The target is a DUF4926 domain-containing protein from Pseudomonas japonica.

Target sequence: MFKEYDVVVAVNSLSDQVFPGCTGVVLLCLDSDHYEVEFVDGDGESLEVLTVSEAALELKEDSGQS

Starting antibody Fv, with heavy chain (HC) and light chain (LC) each numbered sequentially: VH: EVQLVESGAEVKKPGSSVKVSCKASGGIFIFHAFSWVRQAPGQGLEWMGGIILILRMENYAQKFQGRVTITADRSTSTVYMELSGLRSEDTAVYYCARKEILLRIEPKTLWGRGTLVTVSS VL: QSVLTQPPSASGTPGQRVTISCSGSSSNIGRYGVYWYQQLPGTAPKLLIYRNNNRQSGVPDRFSGSKSGTSASLAISGLRSEDEADYYCATTDGSSQTRVFGGGTKLTVL

The two are predicted to dock like this:
Amino acid sequence: MFKEYDVVVAVNSLSDQVFPGCTGVVLLCLDSDHYEVEFVDGDGESLEVLTVSEAALELKEDSGQS
Amino acid sequence: EVQLVESGAEVKKPGSSVKVSCKASGGIFIFHAFSWVRQAPGQGLEWMGGIILILRMENYAQKFQGRVTITADRSTSTVYMELSGLRSEDTAVYYCARKEILLRIEPKTLWGRGTLVTVSS
Amino acid sequence: QSVLTQPPSASGTPGQRVTISCSGSSSNIGRYGVYWYQQLPGTAPKLLIYRNNNRQSGVPDRFSGSKSGTSASLAISGLRSEDEADYYCATTDGSSQTRVFGGGTKLTVL
Repeated sequence: MFKEYDVVVAVNSLSDQVFPGCTGVVLLCLDSDHYEVEFVDGDGESLEVLTVSEAALELKEDSGQS
Repeated sequence: EVQLVESGAEVKKPGSSVKVSCKASGGIFIFHAFSWVRQAPGQGLEWMGGIILILRMENYAQKFQGRVTITADRSTSTVYMELSGLRSEDTAVYYCARKEILLRIEPKTLWGRGTLVTVSS
Repeated sequence: QSVLTQPPSASGTPGQRVTISCSGSSSNIGRYGVYWYQQLPGTAPKLLIYRNNNRQSGVPDRFSGSKSGTSASLAISGLRSEDEADYYCATTDGSSQTRVFGGGTKLTVL
């Protein structure tokens, strides 16, 4: 479902740094259900790069494309 | 070699506004985040806010909420910071900094030279 | 007013090791990576250390960073006169997920 460079939001707590509502960018589509996502803070500093299932992500309403 | 060009120094009266520009070159504009950091004379660094272009997100420090607006013009690769209701304590050097989003290993951060804004009557 | 506390000054003589501390809380340093910046007089800041203990490319290995609990430290070994500068820690503020800087430390090399 998600594509590279999609803007996504975590819907679960994924780590000590990544909570529901934390915004990330899809870096790689690993398979049909798993994605490598870079999560950032409100200043764009990288928090973590995590492997995340599609079920734990939601596409951001504004497409996240520019 | 500096890739961030900030607008020139300004002298402002109390109560007015200032708009500082930061023109970037190189790279793909939307894959950047820009921060505005100020420094009053003899004081430390103070994060004011930032814009994350691919995310279409602007965030501001609580202290500046309601007075600061950060915008971007993609056609000119320029980011703006506008601070309203200026007071004497807003006299500072205003830096822009650019980081490449999507580079988790080593930050590639560039800083402008800073824009001096002096607020005096 | 900064939520990250640094000593306002530090000093050392050439060749010595000096450390600069940065104290925070479980909601910032205890959770998020710490960054260290050097600011030479009249210049923009320069990133030295990112995410606790990683040196930026081009930064001498005599600069090192560490973190324990809610405190972080920048260490400079083999101190040189050109290290005389202001040093700032920074991290993510957990309550707002925005950036915060420490108050800064003026390092004097005697």

All structures and binding effects described here are computed predictions, not experimental measurements.

## Step 1

The replacements are HC L55I/R56G/R104G and LC G33D. In CDR-H2, HC L55 rests against target V7 and T23, while in CDR-H3, HC R104 lies against target V49. HC R56 and LC G33 have no lasting contact.

The predicted takeaway for this set: binding improves, and it becomes the best design so far.

HC I55 keeps the old contacts and adds target V25, which HC I54 now reaches too. LC R51 gains hydrogen bonds to the backbone of target S46 and L47, while HC M57 loosens from target T23 and LC R31 leaves target D16. HC G104 and LC D33 only graze the target, and HC G56 stays clear. Fuller coverage of the hydrophobic strand surface may help, though no single replacement can be credited.

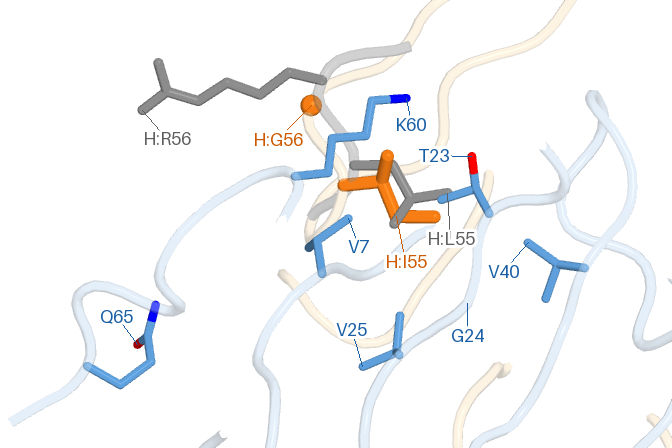
HC L55I/R56G near target V7, T23 and V25, with old side chains in gray, new ones in orange and target residues in blue. In every panel, a dashed line is a polar contact in that particular model; the text follows the consensus of the predictions, so the two can differ.

## Step 2

This step combines HC N59A with LC R31L. HC N59 hydrogen-bonds to the backbone of target G42. LC R31, in CDR-L1, lies against target F19 and makes a backbone hydrogen bond to target Q17.

In comparison to the best design so far, this binder shows a large loss of predicted affinity and is dropped.

HC A59 still touches target G42, but its methyl group cannot hydrogen-bond. LC L31 keeps the backbone bond while trading target F19 for D16, a poor partner for leucine. LC R51 also loses its backbone bonds. Either replacement could be responsible.

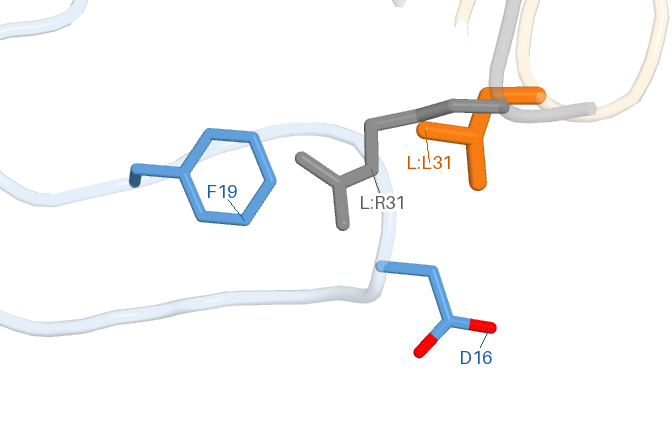
LC R31L beside target D16 and F19.

## Step 3

Next come HC I52T/G104L and LC Y32F/Y35H. HC I52 covers target G42, D43 and G44, and HC G104 grazes target E38, S46 and V49. LC Y32 contacts target Q17 and L47, and LC Y35 hydrogen-bonds to target E45.

With these in place, the modelled binder roughly matches the best design so far, which is retained.

HC T52 covers less of the loop but hydrogen-bonds to the target G44 backbone. HC L104 meets target V49, LC F32 adds target F19, and LC H35 touches target E45 without the hydrogen bond. Gains and losses may cancel, and neither tyrosine hydroxyl appears essential.

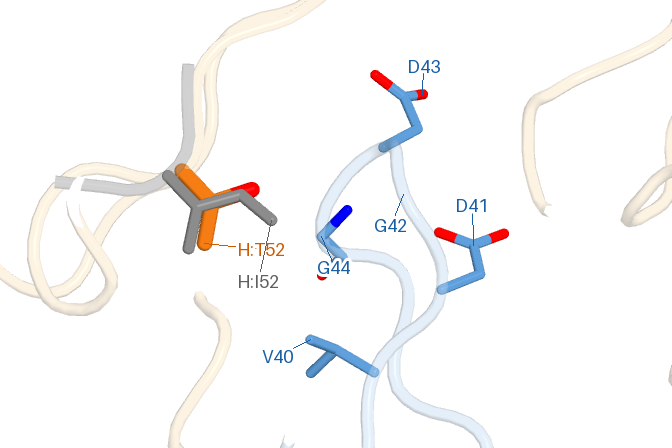
HC I52T beside target residues V40 to G44.

## Step 4

The replacements are HC I52P and LC Y32R. The isoleucine lies along target G42 to G44, and the tyrosine against target Q17 and L47.

The takeaway for this pair: predicted binding deteriorates sharply, so it is discarded.

HC P52 loses target D43. LC R32 keeps both neighbors and adds a hydrogen bond to the target Q17 backbone. These modest changes hardly explain the drop. Proline may distort CDR-H2, or a charged side chain may suit target L47 less well than an aromatic ring.

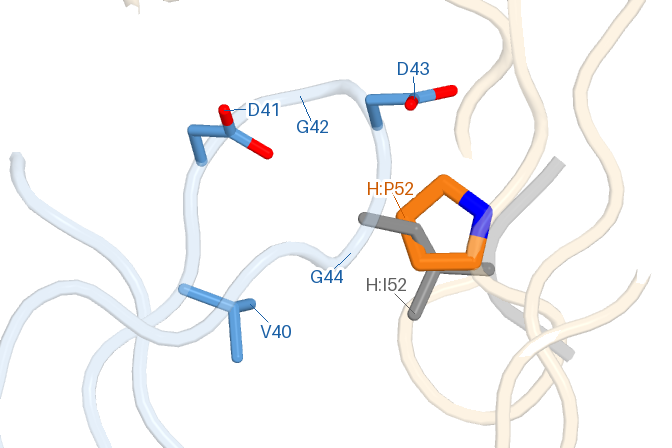
HC I52P next to target G42, D43 and G44.

## Step 5

This step tries HC I55M/N59Q/G104R and LC Q97E. HC I55 sits on target V7, T23 and V25, and HC G104 makes only glancing contact. HC N59 and the backbone of LC Q97, in CDR-L3, both hydrogen-bond to target G42.

Compared with the best design so far, the variant shows a loss of computed affinity and is set aside.

HC M55 exchanges target V25 for G24 and V40. HC R104 reaches target L27 and V49 and forms a salt bridge with target E36, while LC E97 keeps the backbone bond. HC Q59 loses its hydrogen bond, as alanine did, suggesting that asparagine's length matters. The added negative charge near an acidic loop could also contribute.

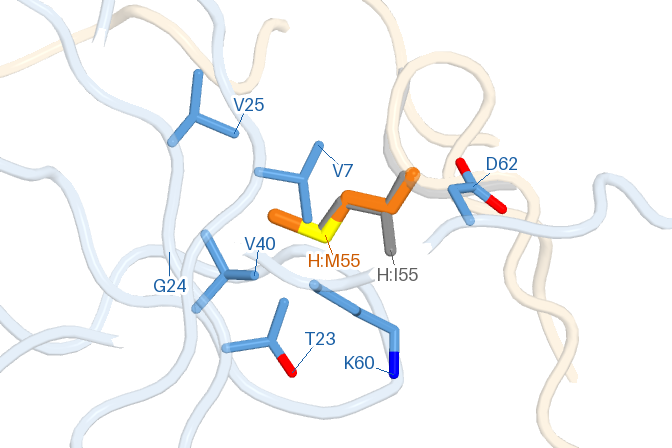
HC I55M among target V7, T23, G24, V25 and V40.

## Step 6

Here the replacements are HC F34I/I55R/I101R and LC Y35P. HC F34 brushes target D43, and HC I101 brushes target E38 and G44. HC I55 occupies the patch around target V7, and LC Y35 bonds to target E45.

With this set in place, the binder is predicted to underperform the best design so far by a wide margin, and it goes no further.

HC R55 only skims target V7 and the C-terminal tail, and LC P35 loses target E45. HC I34 and R101 remain marginal, while HC L102 leaves target Y5 and L27. Giving up both the hydrophobic patch and a contact with the acidic loop plausibly explains the loss.

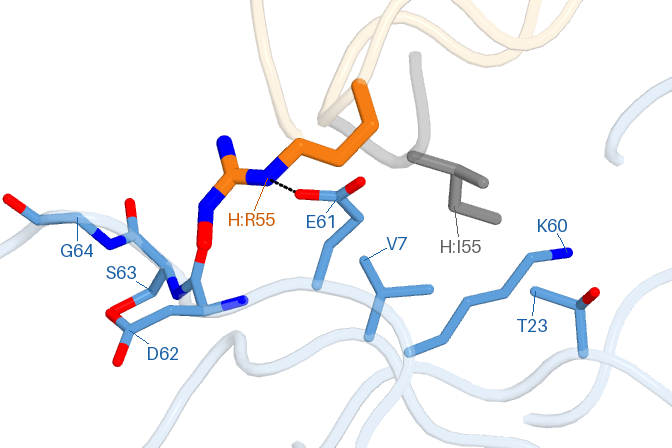
HC I55R with target V7, T23 and K60 to G64.

## Step 7

HC S35D is paired with LC R31L. HC S35, in CDR-H1, hydrogen-bonds to target D43, and LC R31 contacts target Q17 and F19.

The modelled takeaway for the pair: binding deteriorates greatly, and neither replacement is kept.

The binder cannot be placed reliably on the target, so its contacts are unknown. An aspartate facing target D43 would likely repel it. However, LC R31L has now appeared in two much weaker predictions and may share the blame.

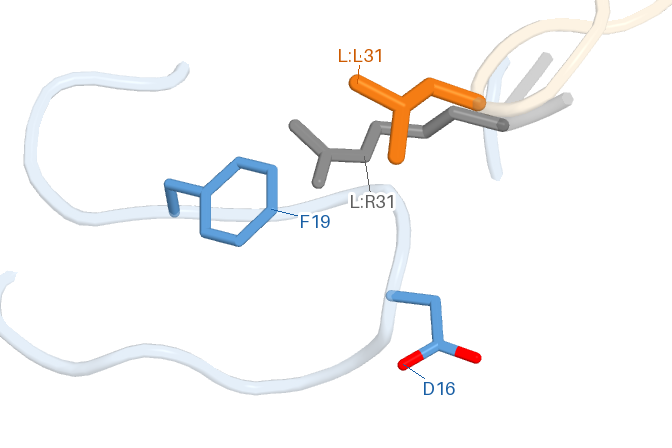
LC R31L near target D16 and F19, with the variant overlaid on the earlier design's pose.

## Step 8

The replacements, both in CDR-H3, are HC G104T/P107K. The glycine skims target E38, S46 and V49, and the proline skims target E45.

Relative to the best design so far, the binder shows essentially no change in predicted affinity and is not adopted.

HC K107 forms a salt bridge with target E38, while HC T104 has no persistent contact. HC L103 moves onto target E38 and S46, but HC L102 releases target V25 and L27. The loop seems to exchange one set of contacts for another of similar value.

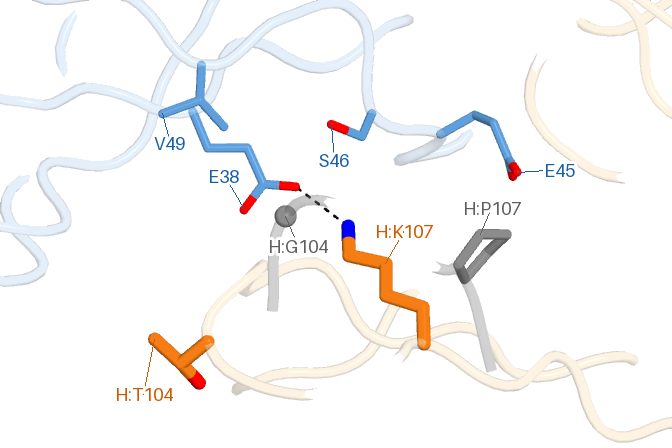
HC G104T/P107K near target E38, E45, S46 and V49.

## Step 9

This step makes HC G56Q/M57E in CDR-H2. HC G56 has no regular partner, and HC M57 lightly touches target T23 and K60.

With these in place, the binder is expected to outperform the best design so far, and it takes over that role.

HC E57 forms a salt bridge with target K60, HC Q56 stays free, and LC R31 regains target D16. Pairing a carboxylate with a lysine on this mostly acidic target is the likeliest source of the gain, although the glutamate is not tested alone.

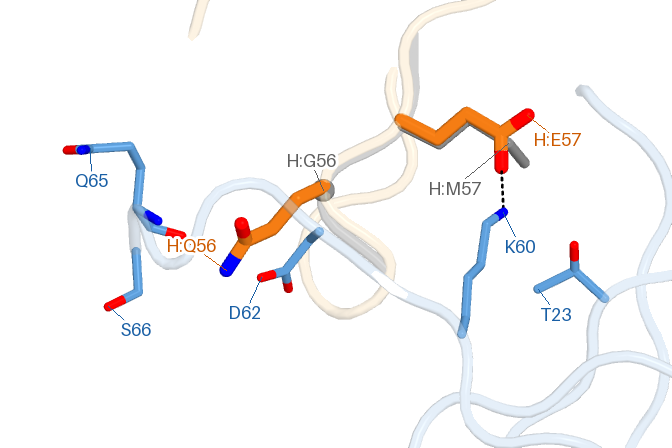
HC G56Q/M57E with target T23, K60 and D62.

## Step 10

The set is HC S35Y/Q56K and LC Y35K/R51F. HC S35 bonds to target D43, and HC Q56 is unengaged. LC Y35 rests against target E45, and LC R51, in CDR-L2, bonds to the target S46 backbone.

The takeaway here: computed binding deteriorates steeply, and the set is dropped.

HC K56 and LC K35 form salt bridges with target E61 and E45, respectively. But HC Y35 loses target D43, and LC F51 merely brushes target S46. The new charge pairs apparently cannot offset the lost hydrogen bonds, and tyrosine may be too bulky for the serine's site.

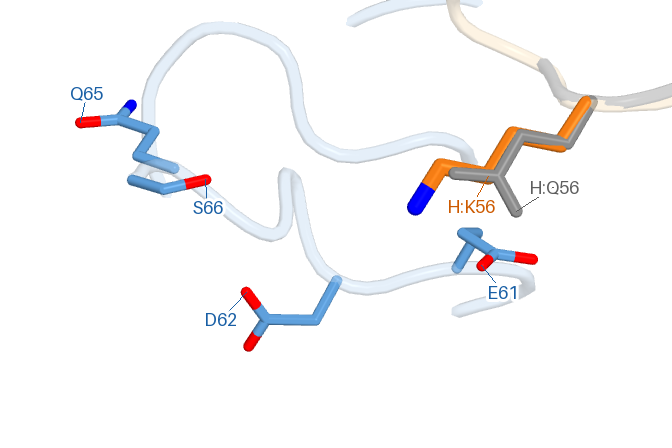
HC Q56K beside target E61 and D62.

## Step 11

The replacements are HC G50K and LC D33E. HC G50, in CDR-H2, is in slight contact with target D43, as LC D33 is with target Q17 and L47.

In comparison to the best design so far, this binder shows a major loss of predicted affinity and is not kept.

The pose shifts. HC K50 hydrogen-bonds to the target D43 backbone, but HC S35 and framework residue HC W47 lose their bonds to that aspartate. LC E33 makes no stable contact. Despite its complementary charge, lysine probably fills space that target D43 needs.

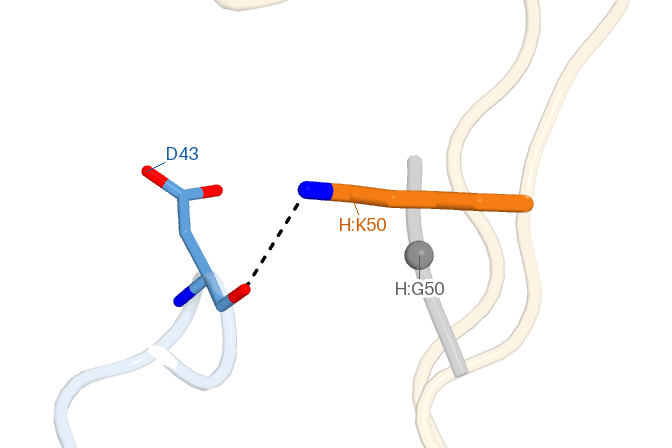
HC G50K next to target D43.

## Step 12

This step combines HC G50H/I55W/L102H with LC Q97N. HC G50 borders target D43, HC I55 covers target V7, T23 and V25, and HC L102 grazes target E38. LC Q97 bonds to target G42, backbone to backbone.

With these in place, the modelled binder falls far short of the best design so far and is discarded.

No trustworthy arrangement of the complex emerges. Crowding at HC 50 would fit the lysine result, and tryptophan may be too large at HC 55, but the causes cannot be separated.

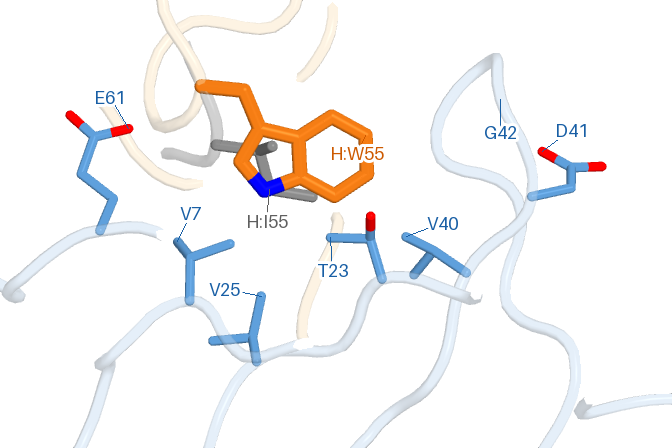
HC I55W near target V7, T23, V25 and V40.

## Step 13

Next is HC L103A/G104R. The leucine only brushes target E38, and the glycine now has no consistent contact.

The predicted takeaway for this pair: binding holds about steady, and the best design so far stands.

HC A103 makes a backbone hydrogen bond to target E38. HC R104 contacts target V49 and bonds to the target L47 backbone, and LC Y35 recovers its bond to target E45. These additions bring no clear benefit, perhaps because ordering a flexible loop has a cost.

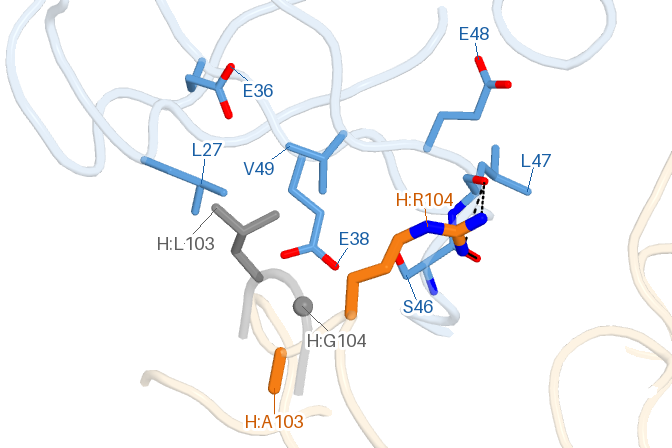
HC L103A/G104R near target E38, L47 and V49.

## Step 14

HC G104R is now paired with LC Q97L. The glycine is unengaged, and the glutamine holds target G42 through its backbone.

Against the best design so far, the variant shows no real change in expected affinity and is not carried forward.

HC R104 again meets target V49, and LC L97 preserves the bond to target G42. That bond needs no particular side chain, which likely explains why leucine is tolerated.

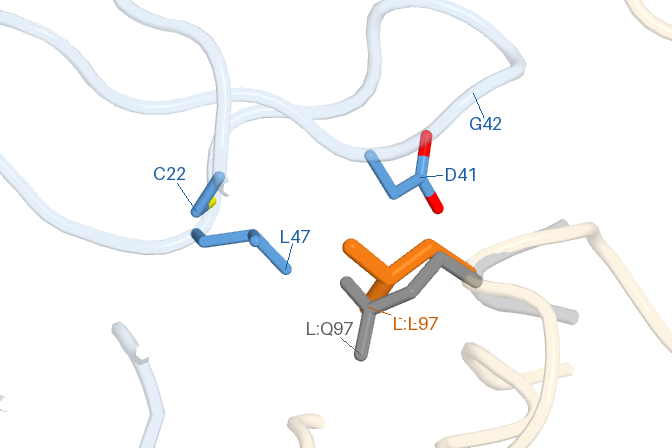
LC Q97L with target D41, G42 and L47.

## Step 15

The replacements are LC Y32F/Q97L. LC Y32 lies against target Q17 and L47, and LC Q97 shares a backbone bond with target G42.

With both in place, the binder is predicted to roughly match the best design so far, which stays unchanged.

LC F32 keeps the tyrosine's contacts. LC L97 keeps the backbone bond and adds target F19, while LC R31 loses target D16 and Q17. The ring seems sufficient at LC 32, and the extra hydrophobic contact yields no net gain.

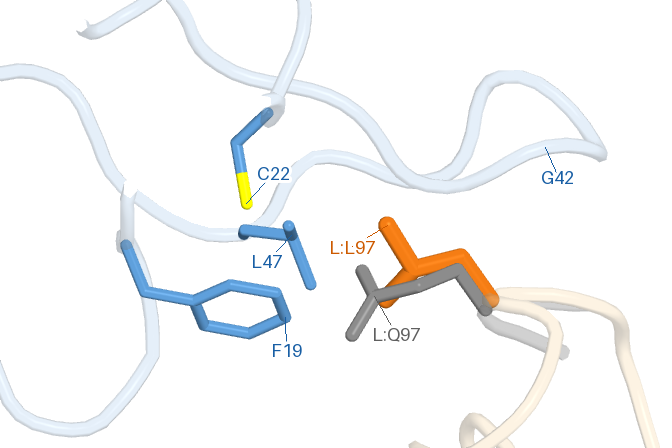
LC Q97L near target F19, G42 and L47.

## Final design and target preferences

The overall best comes from step 9 and carries HC L55I/R56Q/M57E/R104G and LC G33D relative to the start. It is predicted to bind better than the starting design, with a confidently modelled interface.

Final sequence: VH: EVQLVESGAEVKKPGSSVKVSCKASGGIFIFHAFSWVRQAPGQGLEWMGGIILIIQEENYAQKFQGRVTITADRSTSTVYMELSGLRSEDTAVYYCARKEILLGIEPKTLWGRGTLVTVSS VL: QSVLTQPPSASGTPGQRVTISCSGSSSNIGRYDVYWYQQLPGTAPKLLIYRNNNRQSGVPDRFSGSKSGTSASLAISGLRSEDEADYYCATTDGSSQTRVFGGGTKLTVL

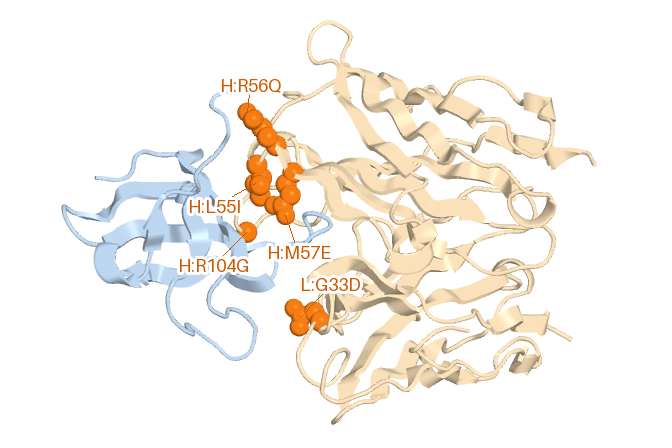
The final complex, with the target in pale blue, the binder in pale orange and side chains that differ from the start as orange spheres.

The predictions favor a close polar fit around the target's acidic D41 to E45 loop. HC S35 and W47 hydrogen-bond to target D43, with HC G50 leaving room, and HC N59 bonds to target G42. HC K99 and LC R99 supply salt bridges, and LC T92 bonds to target D41, though these residues were never varied.

Around that core, they favor aliphatic HC I54 and I55 on the patch formed by target Y5, V7, T23 and V25, and an acidic HC 57 opposite target K60. They also favor keeping LC R31 by target F19, an aromatic LC 32 by target L47, a ring at LC 35 by target E45, and LC R51 at the target S46 backbone. HC 104 and LC 97 appear more permissive.

Judging from combined replacements, the changes to avoid are bulk at HC 50, bulk or negative charge at HC 35, charged or oversized residues at HC 55, proline at HC 52 or LC 35, and loss of the HC N59 hydrogen bond. Simply adding positive charge does not reliably improve predicted binding to this acidic target.